Engineer: What surface does this nanobody cover on its target, a putative LOV domain-containing protein from Streptophyta?

Target: MVSLTRIQQSFVLVNPHIPDMPITYASDGFCRLSGYEKAEVEGRNCRFLQGPDTDPAELQKMRLAIEERRPCTVCLLNYRKDGQAFWNSLHIAPVWDSKGQVAYFVGVQLDVTLRGPAACGAAERVKQLGAVGAVRVAVRGLEGDGLRRHPSGSMSHHPSQPPSTGASPAWSPRSV

Starting binder: EVQLVESGGGLVQAGGSLRLSCVASGIDIGDNVMAWYRQPPGNERDWVATILTATGSYADSVKGRFTVSRDNAKNTLYLQMNSLEPEDTATYYCWDTYFRIWGQGTLVTVSS

Backbone model:
Amino acid sequence: MVSLTRIQQSFVLVNPHIPDMPITYASDGFCRLSGYEKAEVEGRNCRFLQGPDTDPAELQKMRLAIEERRPCTVCLLNYRKDGQAFWNSLHIAPVWDSKGQVAYFVGVQLDVTLRGPAACGAAERVKQLGAVGAVRVAVRGLEGDGLRRHPSGSMSHHPSQPPSTGASPAWSPRSV
Amino acid sequence: EVQLVESGGGLVQAGGSLRLSCVASGIDIGDNVMAWYRQPPGNERDWVATILTATGSYADSVKGRFTVSRDNAKNTLYLQMNSLEPEDTATYYCWDTYFRIWGQGTLVTVSS
Repeated sequence: MVSLTRIQQSFVLVNPHIPDMPITYASDGFCRLSGYEKAEVEGRNCRFLQGPDTDPAELQKMRLAIEERRPCTVCLLNYRKDGQAFWNSLHIAPVWDSKGQVAYFVGVQLDVTLRGPAACGAAERVKQLGAVGAVRVAVRGLEGDGLRRHPSGSMSHHPSQPPSTGASPAWSPRSV
Repeated sequence: EVQLVESGGGLVQAGGSLRLSCVASGIDIGDNVMAWYRQPPGNERDWVATILTATGSYADSVKGRFTVSRDNAKNTLYLQMNSLEPEDTATYYCWDTYFRIWGQGTLVTVSS
């Protein structure tokens, strides 16, 4: 049995169906890495980690992958709450619901500062993919996937899509 | 066009105070994550403070002396700078993380 709270990796879940893709869950690992409390960051887009030296080309890669509903890895210069910079090897992947629709995106952070940005390689990706898998299992368990998977009834998980002002479809500051 | 315009800089003696303003036009700053940076003469731009909704975070060198705040009715970000030291001499810049834009800067000179 896997639950979100037992996953040790630094990760967040964001909801792409809410304007500006806010964080809906921040792991304890994320809070330790970033220096922010859960209450400070849940409900916000992750761009608060960025700063002026964050590479816009990497942000663009992320935006396009999200639009195309595909995974990607980017290397971002991010900033802790205390202003300390760190290199974030960020892997983003869709998390699907039982109907095959994207319910969330998961972002798994790996601090590669000691090795530098060149360390955003395949070995780090294996750790990130393990975390993505654990998150997908945990989310599917919350939808009652296990023993109750049959046609007699299902829990509603309809994405709420109310009309809203200025919905931003991407996790990029260039979405404006 | 979106713009950030800083003001309030000037010459001040050590121990004095200044309040910097960053007025946004062409947007509402709302609850955008915004920051202050400074560039001392001949040096790189350094982070000073960030505001995330209701809370500010600060570089160690300014903690307890500087306060970041915003007034959404005036569409303005502030930096209150107390107990100024000569090492605080710099051009101060406002940064909006959402729009990824800088202001033009305001010079603060702290004399001993």

Analyst: It covers a patch of loops and helices offering aromatic rings, charged side chains and exposed backbone. All structures and outcomes here are predictions, with no measurements behind them. Numbering runs sequentially along each chain, not by an antibody scheme.

Engineer: Round one makes Asp31Tyr, Thr53Arg and Arg100Lys. Binder Asp31 and Thr53 hydrogen-bond to target Arg44, while Arg100 bonds to target Gln50 and the backbone of Gly51 and Thr54, and rests against Leu59. Is binding worse or better?

Analyst: Far worse, as predicted, so the start remains our reference, the best design so far. No reliable pose emerges. Lysine may be unable to reproduce arginine's hydrogen bonds, but any of the edits could contribute.

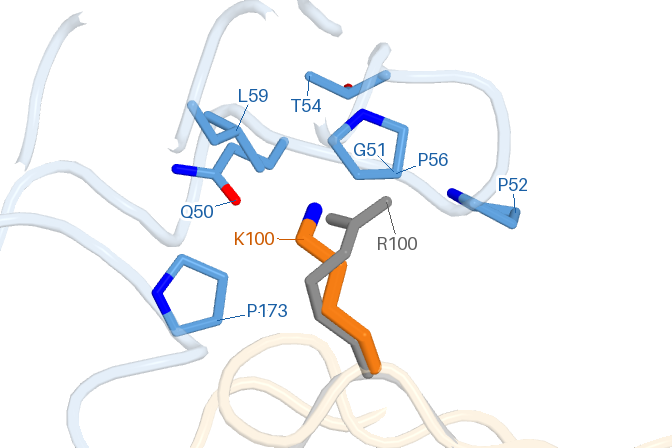
Arg100Lys near target Gln50, Gly51 and Thr54, with the old side chain gray, the new one orange and target residues blue. The close-ups each come from a single predicted structure, whose polar contacts are dashed; the text counts only contacts that most of the models share.

Engineer: Next come Thr53Gly, Tyr98Asp and Phe99Tyr. The old residues respectively bond to target Arg44, lie against Arg47 and graze Val176. Does association become less stable?

Analyst: No, it is predicted to be more stable, and this becomes the reference. Binder Asp98 forms a salt bridge with target Arg47, perhaps outweighing repulsion from target Asp20. Gly53 only brushes target Arg44, Tyr99 has no lasting contact, and binder Leu52 loses target Glu40.

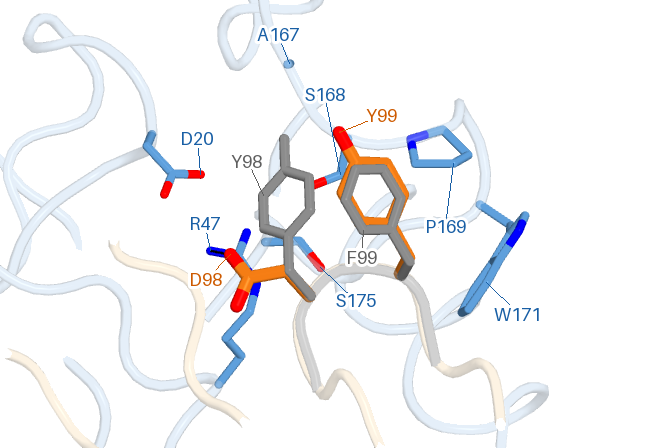
Tyr98Asp and Phe99Tyr near target Asp20 and Arg47.

Engineer: Binder Val33, in CDR1, sits against target Phe48. What does Val33Leu do to affinity?

Analyst: It raises predicted affinity and is kept. Leucine meets the same ring, and its longer reach probably fills the space better. Elsewhere, binder Thr97 leaves target Arg47, and Asp98 is no longer close to target Asp20.

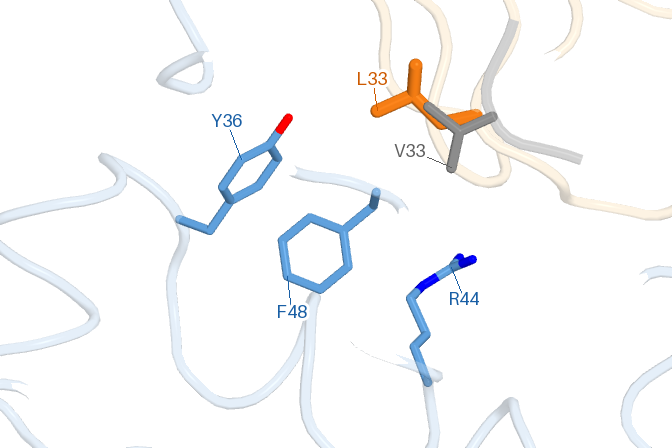
Val33Leu beside target Tyr36, Arg44 and Phe48.

Engineer: In CDR2, Leu52 nestles against target Tyr36, Arg44 and Phe48, while Thr55 grazes target Glu40 and Lys81. Is Leu52Glu with Thr55Asn worth pursuing?

Analyst: No, it is expected to bind far worse, and it has no dependable pose. Burying a charge against two aromatic rings is a plausible cost, though that edit isn't isolated.

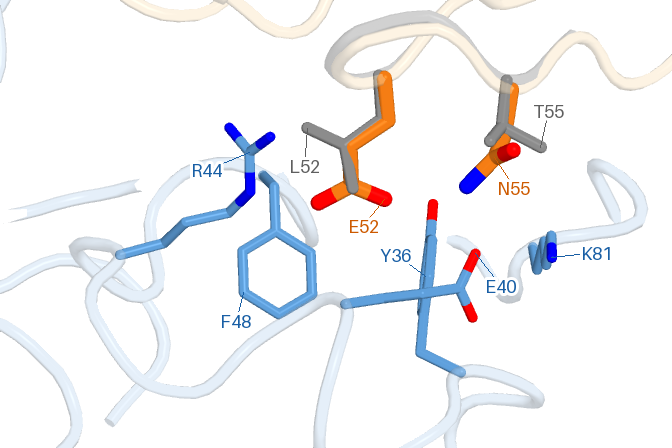
Leu52Glu and Thr55Asn near target Tyr36, Phe48 and Lys81.

Engineer: Thr97, in CDR3, now leans on target Gln50. Is binding worse or better with Thr97Asn?

Analyst: Better in the prediction, so it joins the reference. Asn97 hydrogen-bonds to the backbone of target Arg47 and Gln50. Its amide apparently reaches groups that threonine's hydroxyl cannot.

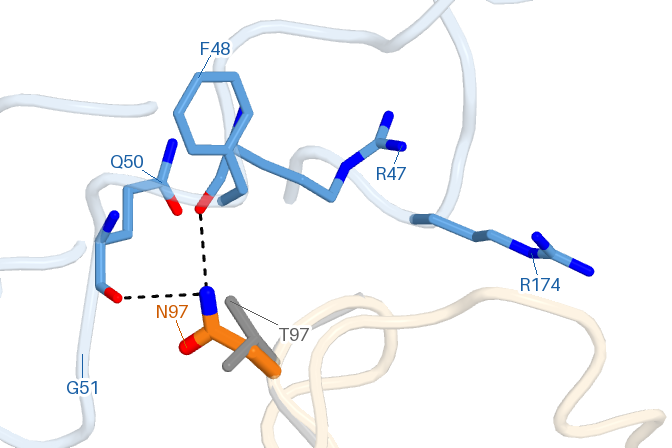
Thr97Asn beside target Arg47 and Gln50.

Engineer: Binder Ala54, in CDR2, has no persistent target contact. Does Ala54Ser destabilize the association?

Analyst: No, computed stability is about the same, and the reference keeps alanine. Serine finds no partner either, which probably explains it.

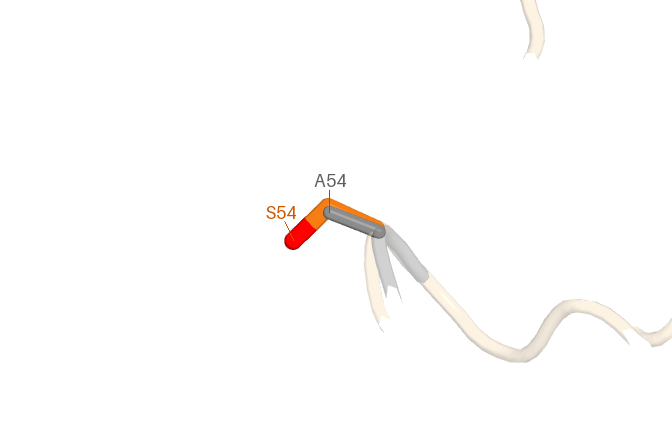
Ala54Ser, with no target residue near enough to draw.

Engineer: Binder Asn32 grazes target Arg174, and Asp98 now forms salt bridges with target Arg47 and Arg174. What do Asn32Tyr and Asp98Val do to affinity?

Analyst: They raise modelled affinity, and both carry forward. Tyr32 has no steady partner, Val98 only skims target Arg47, and Asn97 gains packing against that arginine. With two salt bridges gone, the contacts don't readily explain the gain.

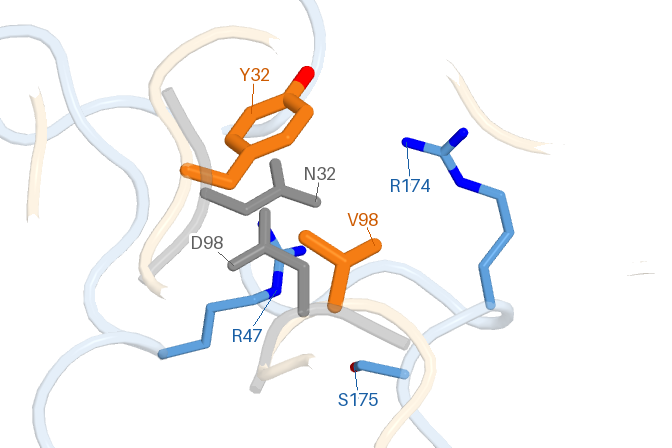
Asp98Val and Asn32Tyr near target Arg47 and Arg174.

Engineer: Binder Leu52 still meets target Tyr36, Arg44 and Phe48, with Thr55 brushing target Glu40 and Lys81. Is Leu52Tyr plus Thr55Ser worth pursuing?

Analyst: No, predicted binding is far worse. Both positions keep their neighbours and Val98 settles against target Arg47, but binder Asp31 loses its backbone hydrogen bond to target Arg44. The bulkier tyrosine may disturb the local fit.

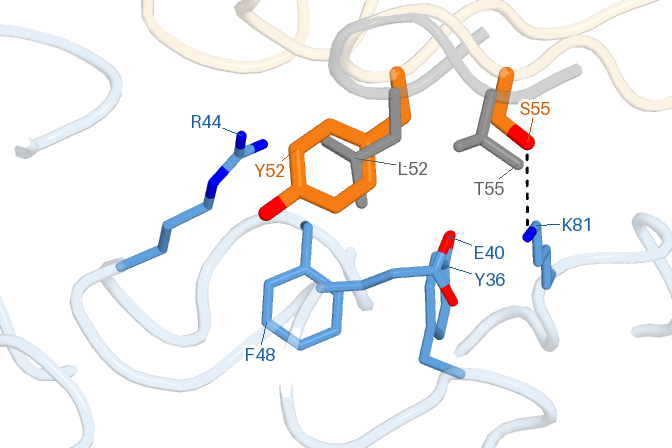
Leu52Tyr and Thr55Ser near target Tyr36, Arg44, Phe48 and Lys81.

Engineer: The next round combines Asn97Tyr, Val98Leu and Arg100Gln in CDR3. Asn97 and Arg100 bond to target backbone, and Val98 skims target Arg47. Is binding worse or better?

Analyst: Far worse by prediction, with no trustworthy pose. Replacing both backbone-binding side chains probably removes much of this loop's grip.

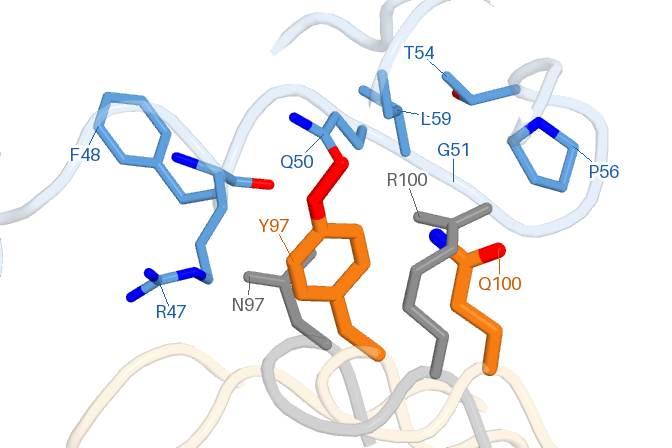
Arg100Gln and Asn97Tyr near target Arg47, Gln50 and Gly51.

Engineer: Consider Leu52Ala, Trp95His and Arg100Phe. Binder Leu52 covers the target's aromatic patch, Trp95 lies on target Gly51 and Pro52, and Arg100 bonds to that same loop. Is the association less stable?

Analyst: Yes, far less in the model, and the binder cannot be placed with confidence. Two packing side chains shrink and phenylalanine cannot supply arginine's hydrogen bonds, so each edit is suspect.

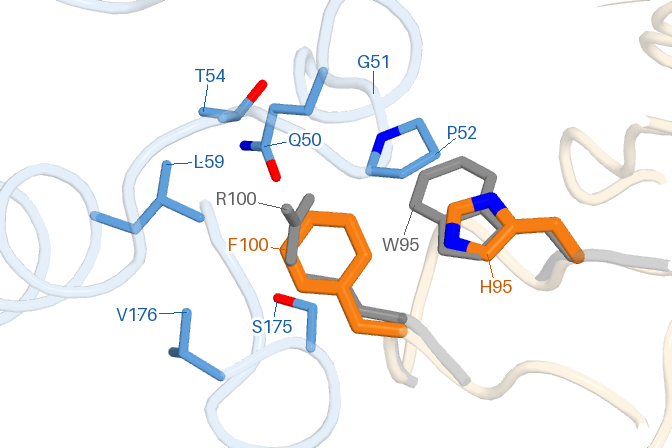
Arg100Phe and Trp95His near target Gln50, Gly51 and Pro52.

Engineer: Binder Asp31 holds target Arg44 by a backbone hydrogen bond and a salt bridge, Tyr32 lacks a steady contact, and Asn97 bonds to target backbone. How do Asp31Asn, Tyr32Arg and Asn97Tyr affect affinity?

Analyst: They sharply reduce predicted affinity, leaving the pose uncertain. A more positive CDR1 may suit the target's arginines poorly, and losing the Asn97 amide could add to the cost.

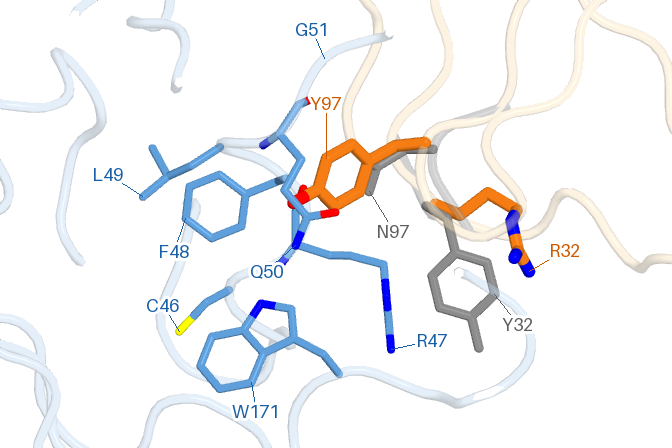
Asn97Tyr and Tyr32Arg near target Arg47, Phe48 and Gln50.

Engineer: Binder Tyr32 has no regular partner, Thr55 grazes target Glu40 and Lys81, and Val98 grazes target Arg47. Is a variant with Tyr32Trp, Thr55Asp and Val98Trp worth pursuing?

Analyst: No, it is computed to bind far worse. Trp98 spreads over target Asp20, Arg47, Pro173 and Arg174, and Trp32 brushes the first two. Asp55 pairs with target Lys81 but approaches Glu40, while Asn97 loses its packing on target Arg47. Repulsion or crowding may outweigh the added contacts.

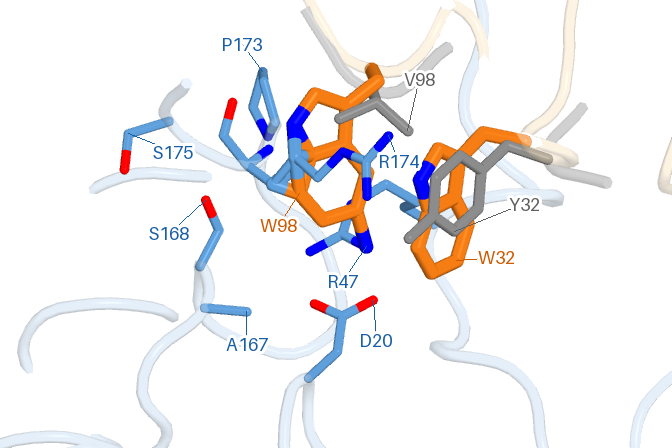
Val98Trp and Tyr32Trp near target Asp20, Arg47 and Arg174.

Engineer: Now take Leu33Ile, Thr55Ile and Arg100Asn. Binder Leu33 meets target Phe48, Thr55 lightly touches target Glu40 and Lys81, and Arg100 bonds to the target's Gln50 loop. Is binding worse or better?

Analyst: The prediction is far worse, without a convincing pose. Asparagine is probably too short to replace arginine, although the isoleucines may also matter.

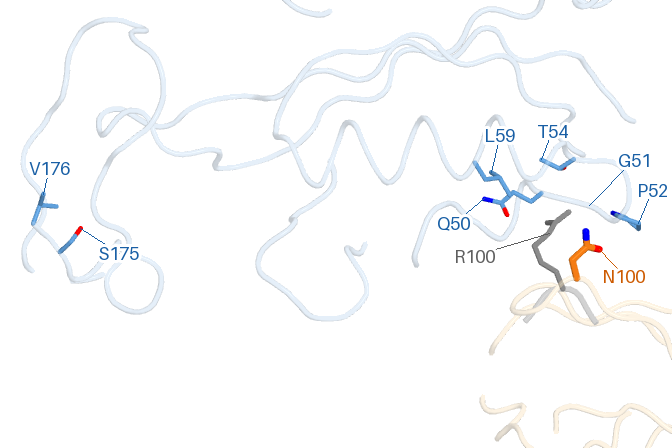
Arg100Asn near target Gln50, Thr54 and Leu59.

Engineer: Asn97Thr and Val98Asp restore earlier residues, where Asn97 bonds to target backbone and Val98 skims target Arg47. Do they make the association less stable?

Analyst: Yes, modelled stability falls a long way. Asp98 regains its salt bridge to target Arg47, but Thr97 merely leans on target Gln50. The bridge apparently cannot make up for the missing backbone bonds.

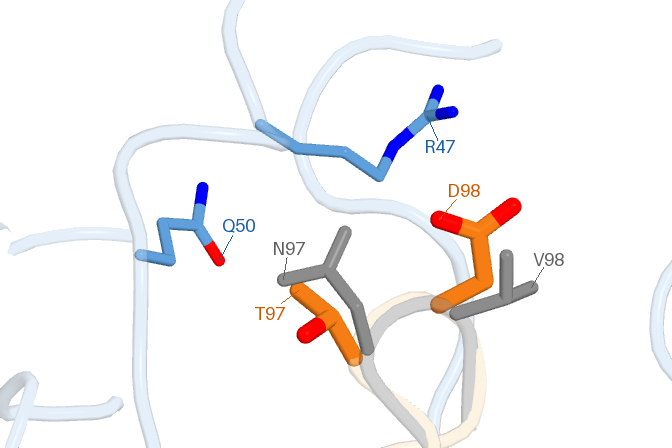
Val98Asp and Asn97Thr beside target Arg47 and Gln50.

Engineer: Binder Tyr32 makes no sustained contact. What does Tyr32Glu alone do to affinity?

Analyst: It leaves expected affinity about the same, so tyrosine stays. Glu32 forms a salt bridge with target Arg47, perhaps offset by nearby target Asp20 and by Asn97 losing its packing on that arginine.

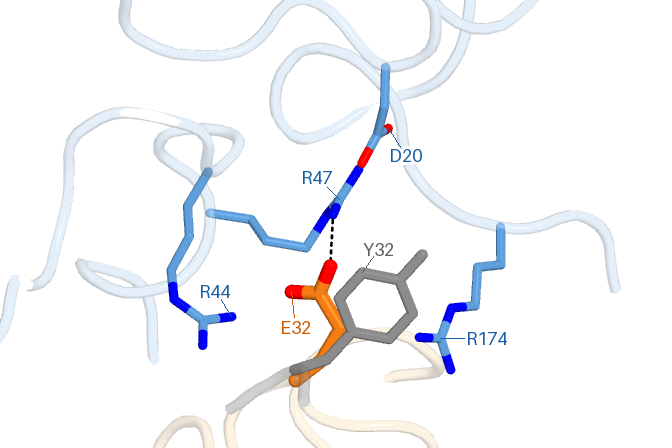
Tyr32Glu near target Asp20 and Arg47.

Engineer: Is Leu52Val worth pursuing, where binder Leu52 rests on target Tyr36, Arg44 and Phe48?

Analyst: No, predicted binding is far worse, and no reliable pose remains. This edit isolates the position and suggests that being hydrophobic is not enough: valine is shorter and branches earlier, so it probably fits the patch poorly.

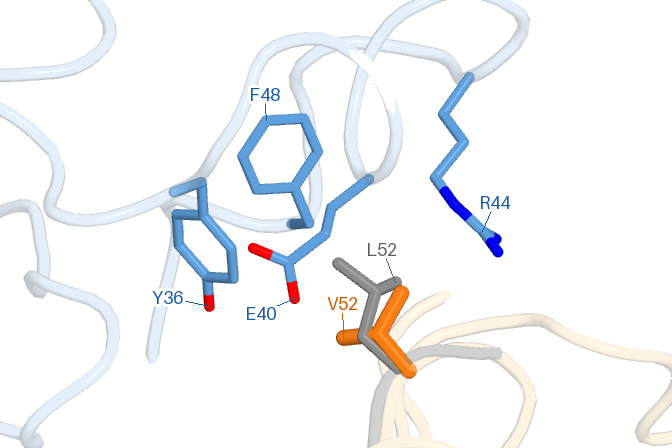
Leu52Val beside target Tyr36, Arg44 and Phe48.

Engineer: Binder Asn97 bonds to the backbone of target Arg47 and Gln50, and Val98 brushes that arginine. Is binding worse or better with Asn97Thr and Val98Tyr?

Analyst: Worse, according to the prediction. Both new residues lie against target Arg47, but the backbone bonds are absent, again the likely cost.

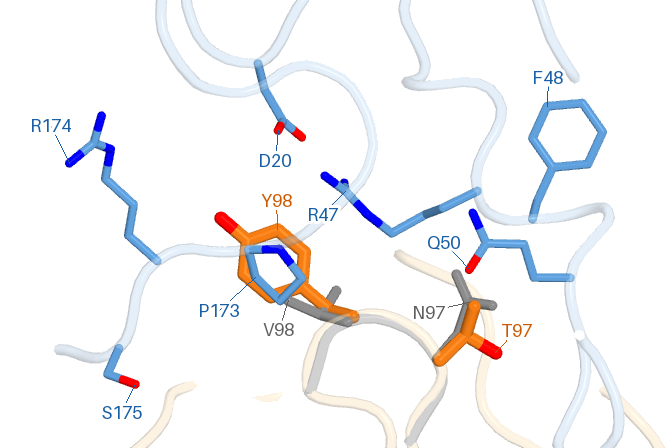
Val98Tyr and Asn97Thr near target Arg47 and Gln50.

Engineer: Which design comes out best overall?

Analyst: The reference from round seven, carrying Asn32Tyr, Val33Leu, Thr53Gly, Thr97Asn, Tyr98Val and Phe99Tyr. It is predicted to bind far better than the start, with a confidently modelled interface.

Final binder: EVQLVESGGGLVQAGGSLRLSCVASGIDIGDYLMAWYRQPPGNERDWVATILGATGSYADSVKGRFTVSRDNAKNTLYLQMNSLEPEDTATYYCWDNVYRIWGQGTLVTVSS

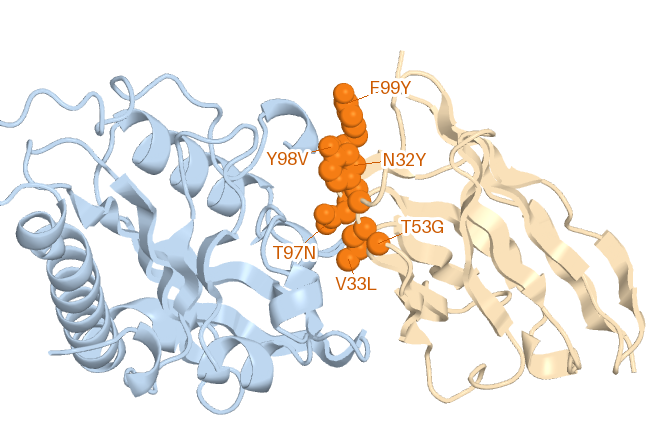
The whole final complex, with the target pale blue, the binder pale orange and side chains that differ from the start as orange spheres.

Engineer: What does this target want from a binder?

Analyst: The predictions favor leucines at binder positions 33 and 52 against the patch around target Phe48, Asn97 and Arg100 hydrogen-bonding to target backbone, and Asp31 pairing with target Arg44. Around them, binder Tyr37, Trp95 and Trp102 meet target Pro52, Trp47 covers target Asp82 and Gly83, and Ser57 bonds to the backbone of target Lys81. Of all these, only positions 33, 52 and 97 have support from single edits.

The predictions disfavor a shorter, bulkier or charged residue at binder position 52, and every combination that replaces Asn97 or Arg100. Binder positions 32 and 54 tolerate some change, but extra salt bridges or large rings at the rim bring no dependable gain.